User: The surface this nanobody covers on its target, a DUF4258 domain-containing protein, spans several strands, a helix and nearby loops. What holds the two together?

Target: MDCETLKFSRHALERMFERRISEPEVEEAVRNGEVIEEYSEDTPYPSQLLLGWFGGRPLHVVAAYDPGSGTCVVITAYVPDATQWNEDFKTRR

Starting nanobody: QLQLVESGGGLVQAGGSMRLSCAASRNIIYVNVGWHRQAPGKQRELVAKIAGTRITYADSVKGRFTISRDNTKNTVYLQMNSLKVEDTAVYYCAAFDLFSEEDYWGQGTQVTVSS

This is the structural model for those sequences.
């Protein structure tokens, strides 16, 4: 996503704390990560599931983009469970 | 918590059609949804799923079944055409919620295809 501003929802911050995920890791995934799913038709703003990598671990981030303001909002973030995701971490087993 | 309730199952003759519905107890915007089935004595298998905008079908149902969703009604559908006896199974609605990182399952609905 091409974000002028990046904001974190309360839910995202809680998950990042619980999962020991840093703000820089999430920002890297949002800006430079691979889009693996799109959630566009039923949200107020276009949303994506992004895959990023930090220190060899996968990171999933759900972010919404408001093109009017250039603001991205992080909806949630987690480390995908290797037992539930295929080896590329792009599709569920 | 997300509750899923299937409906629309029953008895149908081979070659016939049937539509299954799955009502979700809340919005399914950031929820990946799908249908699985389990025939007696067999393992549960994926039938169809929607992950974001991407749809996947099992080879055995491709061209005959269509999955869809209406997020304004919090409902997932499975349109089943050209039904075969081999399609006889309990059909389960399934969801993966990106928020909770949890899987949810309905109780299932029986589909029986008679020759």
């Amino acid at each position: 996503m091409d974000c002028e501003t990046l904001k974190f929802s309360r839910h995202a911050l809680e998950r990042m704390f619980e999962r020991r995920i840093s703000e820089p890791e999430v920002e890297e995934a949002v800006r430079n990560g691979e889009v693996i799913e799109e959630y566009s038709e039923d949200t107020p703003y276009p949303s994506q599931l992004l895959l990023g990598w930090f220190g060899g671990r996968p990171l999933h981030v759900v972010a919404a983009y408001d093109p009017g303001s250039g603001t991205c909002v992080v909806i949630t973030a987690y480390v995908p469970d290797a037992t539930q995701w295929n080896e590329d971490f792009k599709t569920r087993r | 918590q997300l509750q899923l309730v299937e409906s629309g199952g029953g008895l149908v003759q081979a070659g016939g059609s049937m539509r299954l519905s799955c009502a979700a107890s809340r919005n399914i915007i950031y929820v990946n949804v799908g249908w699985h089935r389990q025939a007696p004595g067999k393992q549960r298998e994926l039938v169809a799923k929607i992950a974001g905008t991407r749809i996947t079908y099992a080879d055995s149902v491709k061209g005959r079944f269509t999955i869809s969703r209406d997020n304004t009604k919090n409902t997932v559908y499975l349109q089943m055409n050209s039904l075969k006896v081999e399609d006889t199974a309990v059909y389960y609605c399934a969801a993966f919620d990106l928020f909770s990182e949890e899987d949810y399952w309905g109780q299932g609905t029986q589909v029986t295809v008679s020759s």

Reply: All structures and binding effects here are predicted by computation, with none measured in a laboratory. Numbering runs sequentially along each chain, without an antibody scheme.

On the strands, binder Tyr30 in CDR1 lies against target Tyr39, Ser47, Val62 and Ile75, while binder Leu98 in CDR3 meets target Tyr39, Leu49 and Val62. Salt bridges surround this largely hydrophobic patch, joining binder Arg54 to target Glu37, binder Glu101 to target Arg15 and Arg19, and binder Asp103 to target Arg92. This design is the first baseline, the running best against which each trial is compared.

User: What do G52W, R54E and F99H do together?

Reply: Predicted affinity falls sharply, and no reliable bound arrangement emerges. In CDR2, tryptophan may crowd the target strand that Gly52 skims, and Glu54 would face the like-charged target Glu37. In CDR3, histidine replaces a hydrophobic ring beside target His11 and Ile75. Any of these could be responsible.

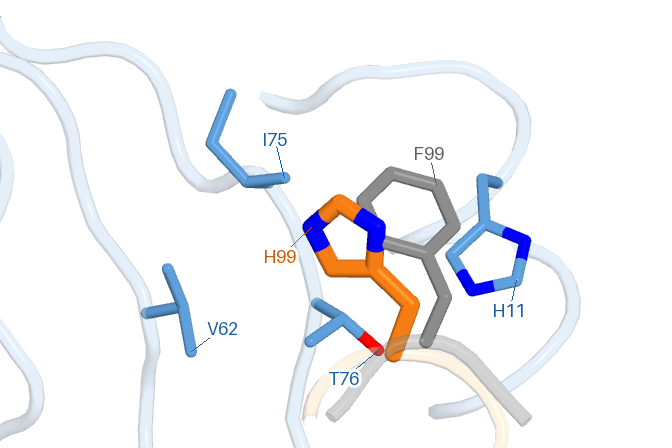
F99H is overlaid on the earlier pose, with the old side chain gray, the new one orange, and target His11, Val62, Ile75 and Thr76 blue. Only one of the repeated predictions is pictured each time, with dashes for its possible hydrogen bonds; a bond that most other predictions lack is treated as absent in the text.

User: What about N32H with F99L?

Reply: This pair is predicted to bind more tightly and becomes the baseline. In CDR1, His32 keeps asparagine's hydrogen bond to target Tyr39 and adds packing against it. Binder Leu99 retains the backbone hydrogen bonds to target His11 and Arg15, while trading contact with target Ile75 for Thr76. Either edit could improve the fit.

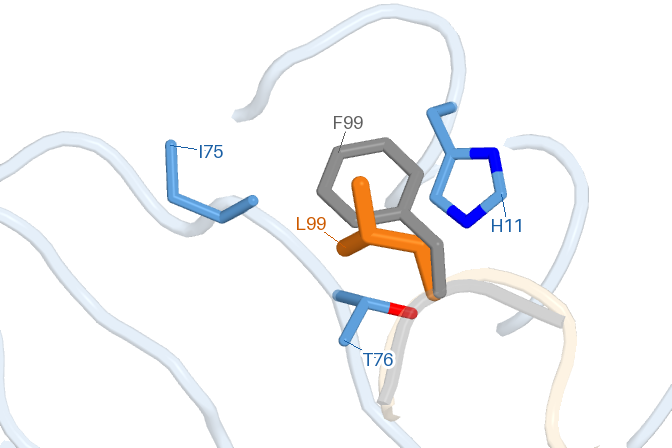
F99L is shown beside target His11, Ile75 and Thr76.

User: And R54S with L98Y?

Reply: The variant ranks far worse and cannot be placed on the target with confidence. Serine cannot reproduce binder Arg54's salt bridge to target Glu37, and tyrosine may be too bulky where binder Leu98 meets target Leu49 and Val62.

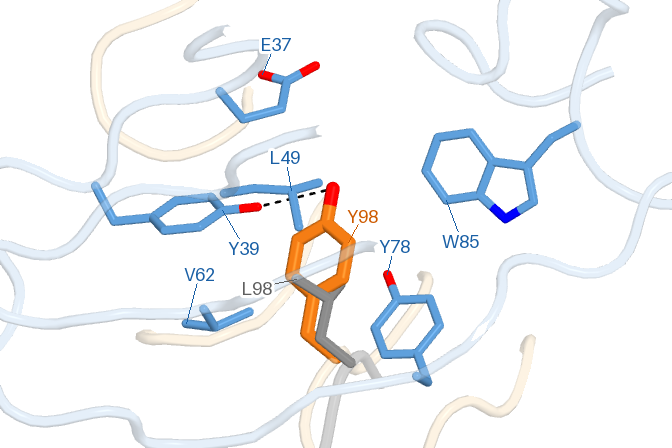
L98Y appears among target Tyr39, Leu49, Val62, Tyr78 and Trp85.

User: How do H32R and L98Q fare?

Reply: They score far below the baseline, with no dependable model of the complex. A long, charged arginine replaces the ring against target Tyr39, and glutamine brings a polar amide to a hydrophobic patch. Both are plausible costs.

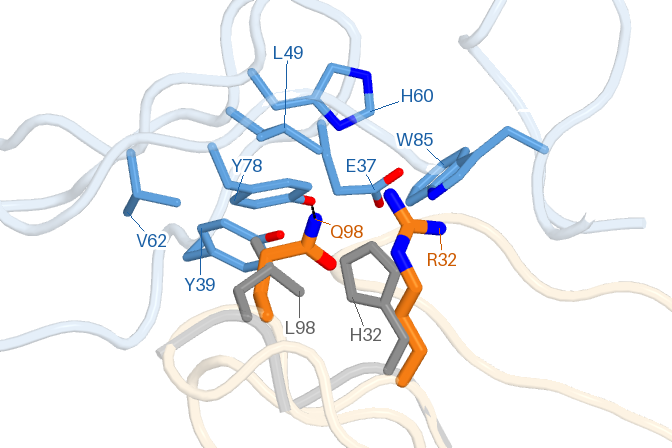
L98Q and H32R are drawn with target Glu37, Tyr39, Leu49, Val62 and Trp85.

User: What happens with H32L, A51S and E101A?

Reply: This design is expected to be a weaker binder. Its Leu32 only grazes target Tyr39, losing the hydrogen bond, although Ser51 in CDR2 gains contact with target Glu37. Binder Ala101 still touches target Tyr78 but gives up the salt bridges to the helix residues Arg15 and Arg19. The lost polar interactions may outweigh the new packing.

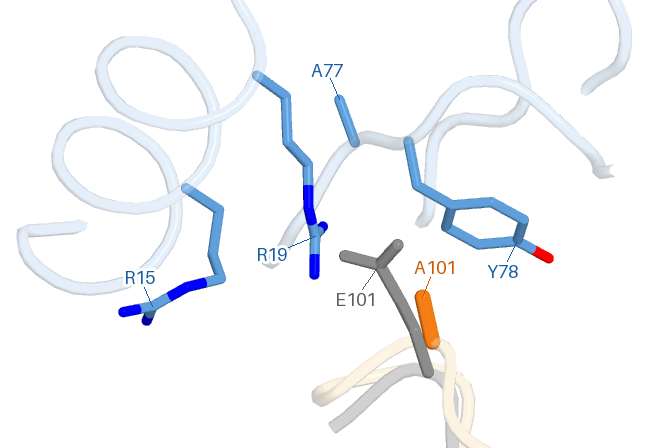
E101A is shown with target Arg15, Arg19, Ala77 and Tyr78.

User: What does E102L do alone?

Reply: Predicted affinity rises, and the edit is carried forward. Neither side chain at this CDR3 position makes a lasting target contact, so direct contacts do not explain the gain. Elsewhere, binder His32 moves from target Tyr39 to Glu37 and Arg92, hydrogen-bonding to the glutamate. Removing a charge might act indirectly by changing how the loops settle.

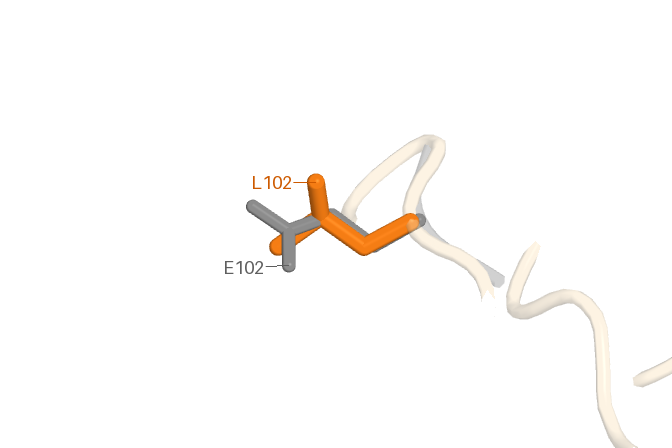
E102L is shown with no target residue near enough to draw.

User: And V31S?

Reply: It ranks about the same, so the baseline keeps Val31. Neither valine nor serine at this CDR1 position steadily touches the target, which may be why added polarity matters little.

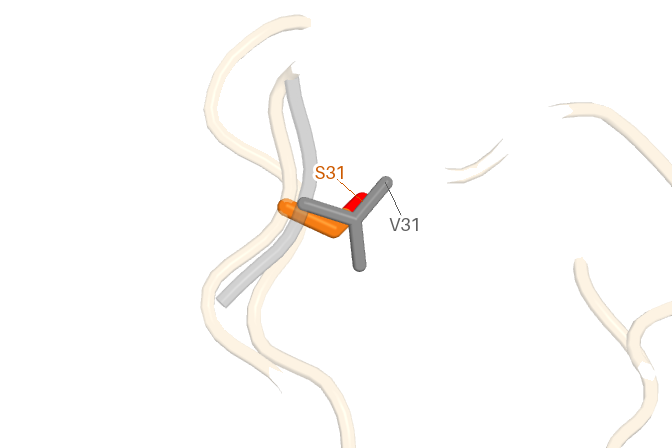
V31S appears without any target residue in drawing range.

User: What comes of T53Y with L98W?

Reply: The pair is predicted to bind much more weakly, and its placement is uncertain. Thr53 in CDR2 makes a backbone-to-backbone hydrogen bond with target Glu38, which a large ring might disturb. Tryptophan may also overfill the space binder Leu98 occupies beside target Leu49.

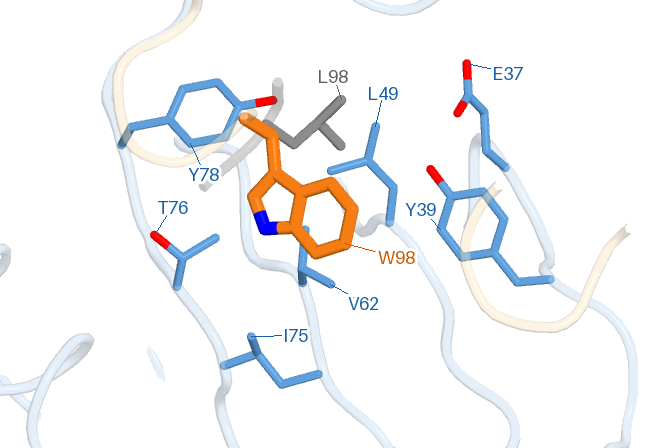
L98W is drawn among target Tyr39, Leu49, Val62, Ile75 and Tyr78.

User: How does Y30M compare?

Reply: Predicted affinity drops steeply. Binder Met30 touches target Tyr39 and Asp42 but loses tyrosine's contacts with Ser47, Val62 and Ile75, including the hydrogen bond to Ser47. This single edit suggests that the site favors a broad ring with a hydroxyl at its tip, and flexible methionine offers neither.

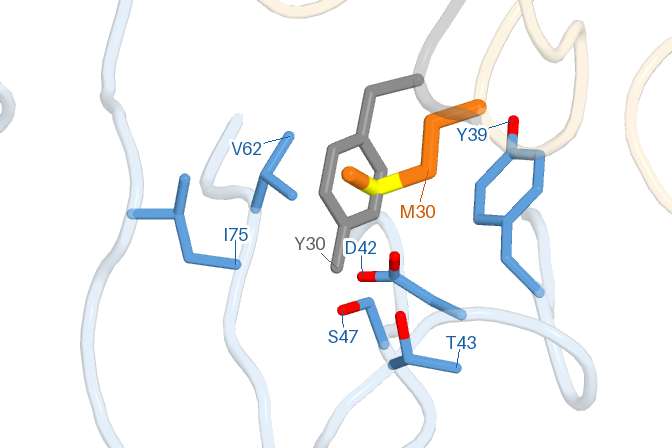
Y30M is shown with target Tyr39, Asp42, Ser47, Val62 and Ile75.

User: What about G52L, T53N and E101D?

Reply: Together they rank far worse, yielding no convincing complex. Leucine adds bulk beside the target strand, and asparagine alters the residue paired with target Glu38. Aspartate keeps binder Glu101's charge but may be too short to reach target Arg19. The trial cannot separate these effects.

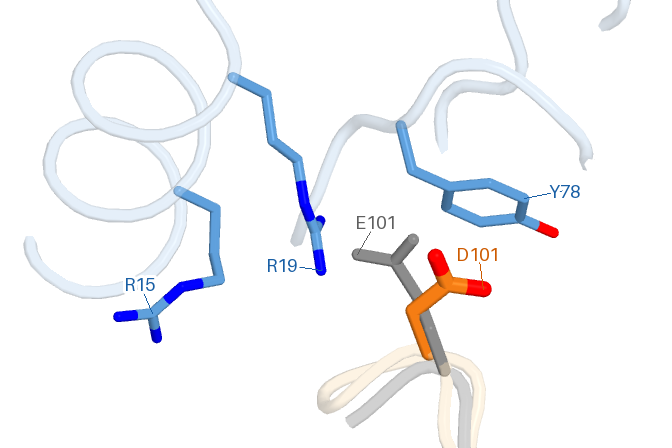
E101D appears beside target Arg15, Arg19 and Tyr78.

User: What does D103Q change?

Reply: Predicted affinity is essentially unchanged, and the baseline stays. The salt bridge from this CDR3 position to target Arg92 becomes a hydrogen bond, suggesting that a neutral polar partner serves about as well here.

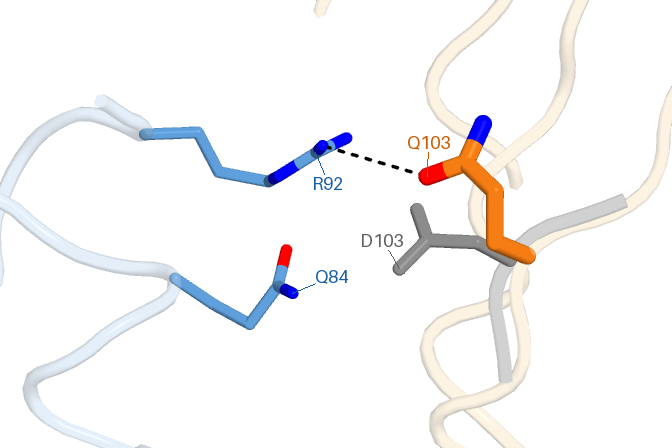
D103Q is drawn with target Gln84 and Arg92.

User: And L98M?

Reply: It scores below the baseline. Binder Met98 keeps leucine's contact with target Leu49 and also reaches Tyr39 and Tyr78, so the contacts alone do not explain the decline. Holding a more flexible side chain in place may carry a cost.

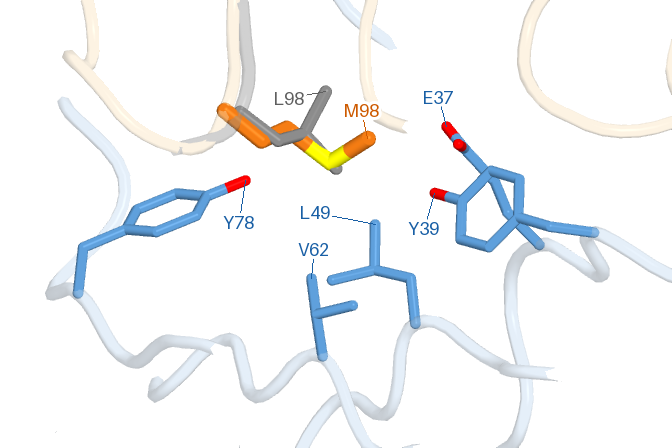
L98M is shown among target Tyr39, Leu49, Val62 and Tyr78.

User: How does E101M fare?

Reply: It is predicted to bind more weakly. Methionine still rests against target Tyr78 but cannot form the salt bridge to Arg19, and binder Leu99 loses its backbone hydrogen bonds to target His11 and Arg15. Glutamate's charge may help hold CDR3 against the helix.

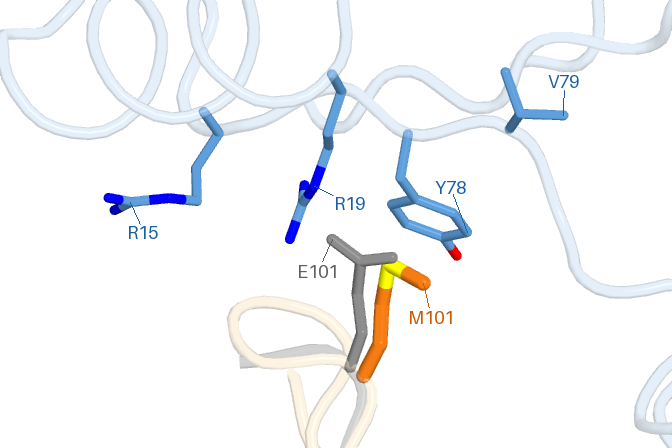
E101M appears with target Arg15, Arg19, Tyr78 and Val79.

User: What follows from Y30T, G52F and S100F?

Reply: The result is expected to be a far weaker binder, with no trustworthy bound structure. Threonine probably cannot span the surface that binder Tyr30 covers. The phenylalanines add large rings where binder Gly52 skims the target strand and binder Ser100 brushes target Arg15, so crowding may contribute.

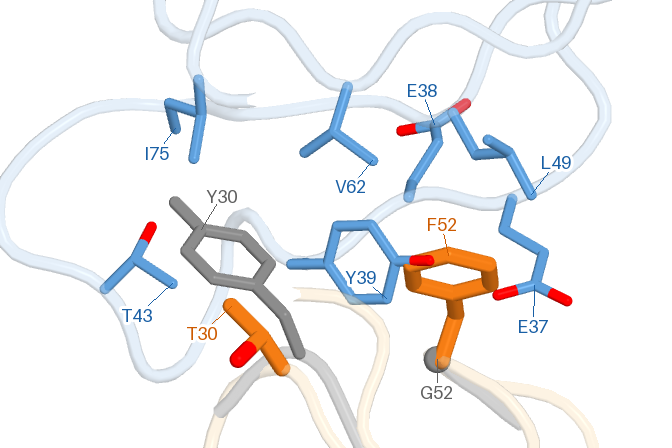
G52F and Y30T are overlaid on the earlier pose near target Glu37, Glu38, Tyr39, Val62 and Ile75.

User: And Y30M with H32E and L99N?

Reply: This combination ranks far worse, and its binding geometry is unresolved. Y30M is already costly alone. In addition, binder Glu32 may repel target Glu37, while binder Asn99 puts a polar group where leucine meets target Ile75.

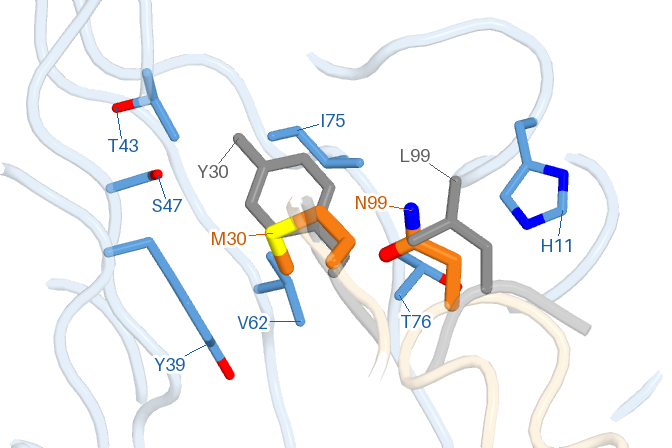
Y30M and L99N are overlaid on the earlier pose near target His11, Tyr39, Ser47 and Ile75.

User: What do V31S, R54K and D97S do?

Reply: They are predicted to bind more tightly, and all three join the baseline. Binder Lys54 gives up arginine's hydrogen bond to the backbone of target Ile36 and only brushes Thr91. Binder positions 31 and 97 lack steady target contacts before and after. Nearby in CDR3, Phe96 gains target Gln84, and Leu98 exchanges target Leu49 for Trp85. Since V31S alone makes little difference, the gain may involve the other edits or the combination, perhaps through a loop adjustment.

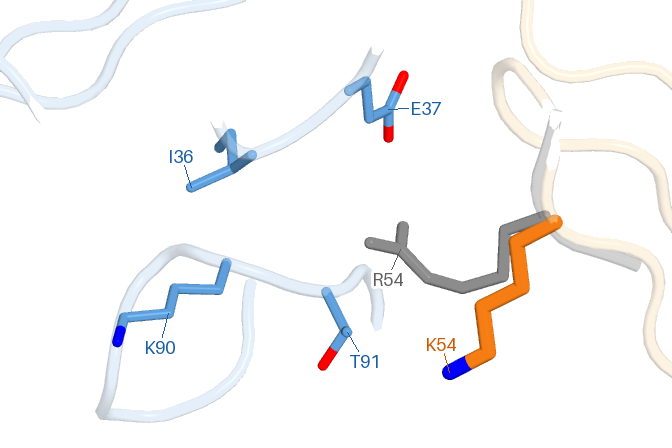
R54K is shown with target Ile36, Glu37, Lys90 and Thr91.

User: What about L98I?

Reply: Predicted affinity falls a long way. Binder Ile98 keeps target Trp85 but trades Val62 for Leu49 and Tyr78. Meanwhile, binder Tyr30 loses packing against target Ser47 and Ile75, and binder Leu99 loses its backbone hydrogen bond to target His11. Isoleucine branches closer to the backbone than leucine, which may unsettle these neighbors.

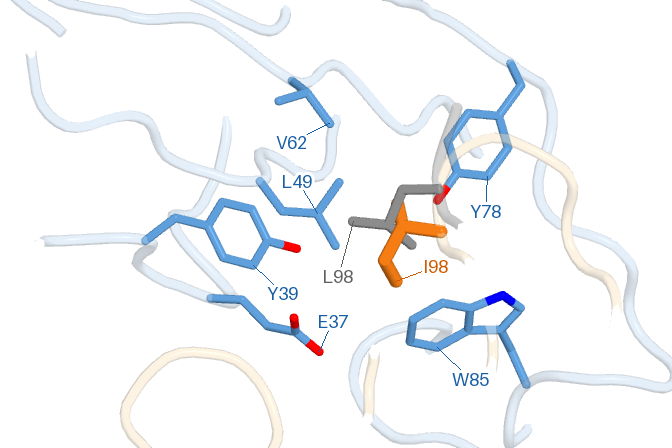
L98I is drawn among target Leu49, Val62, Tyr78 and Trp85.

User: How does H32N compare?

Reply: It scores far below the baseline. The restored asparagine hydrogen-bonds to target Tyr39, giving up histidine's hydrogen bond to Glu37 and its packing against Glu37, Trp85 and Arg92. This isolates binder His32 as important in the current design, probably because its ring can both pack and hydrogen-bond.

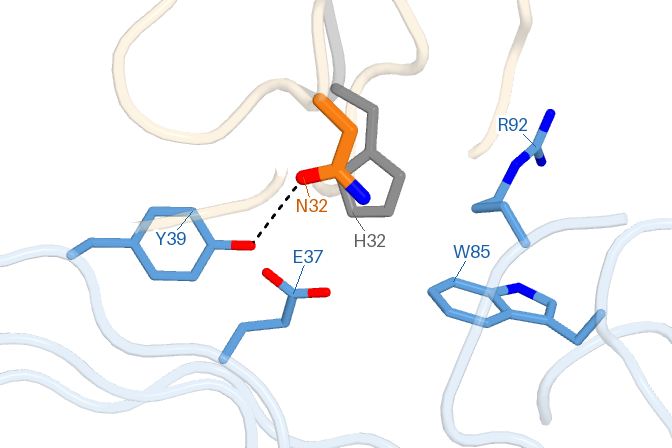
H32N appears with target Glu37, Tyr39, Trp85 and Arg92.

User: Which design is best overall?

Reply: The one carrying V31S, N32H, R54K, D97S, F99L and E102L. It is predicted to bind much more tightly than the starting nanobody, and its interface is modelled with confidence.

Final nanobody: QLQLVESGGGLVQAGGSMRLSCAASRNIIYSHVGWHRQAPGKQRELVAKIAGTKITYADSVKGRFTISRDNTKNTVYLQMNSLKVEDTAVYYCAAFSLLSELDYWGQGTQVTVSS

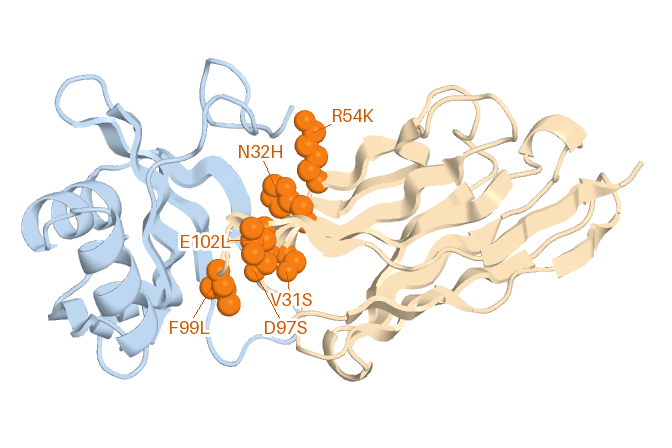
The whole final complex shows the target in pale blue, the binder in pale orange, and side chains that differ from the start as orange spheres.

User: What does this target want from a binder?

Reply: The predictions favor closely fitting side chains over the strands. In CDR1, that means Tyr30, whose ring covers hydrophobic surface and whose hydroxyl can bond to target Ser47, and His32, which sits against target Glu37, Trp85 and Arg92. In CDR3, Leu98 is preferred against target Val62 and Trp85, with even methionine and isoleucine ranking worse.

At the helix, they favor binder Glu101 as an acidic partner for target Arg19, along with a hydrophobic residue such as binder Leu99 whose backbone bonds to target His11 and Arg15. Binder position 103 accepts aspartate or glutamine opposite target Arg92. Positions without steady contacts also matter, as the gain from E102L suggests.

The predictions argue against removing the rings at binder positions 30 and 32, reshaping Leu98 or neutralizing Glu101. Bulky replacements for binder Gly52 also look risky, although they appear only alongside other edits.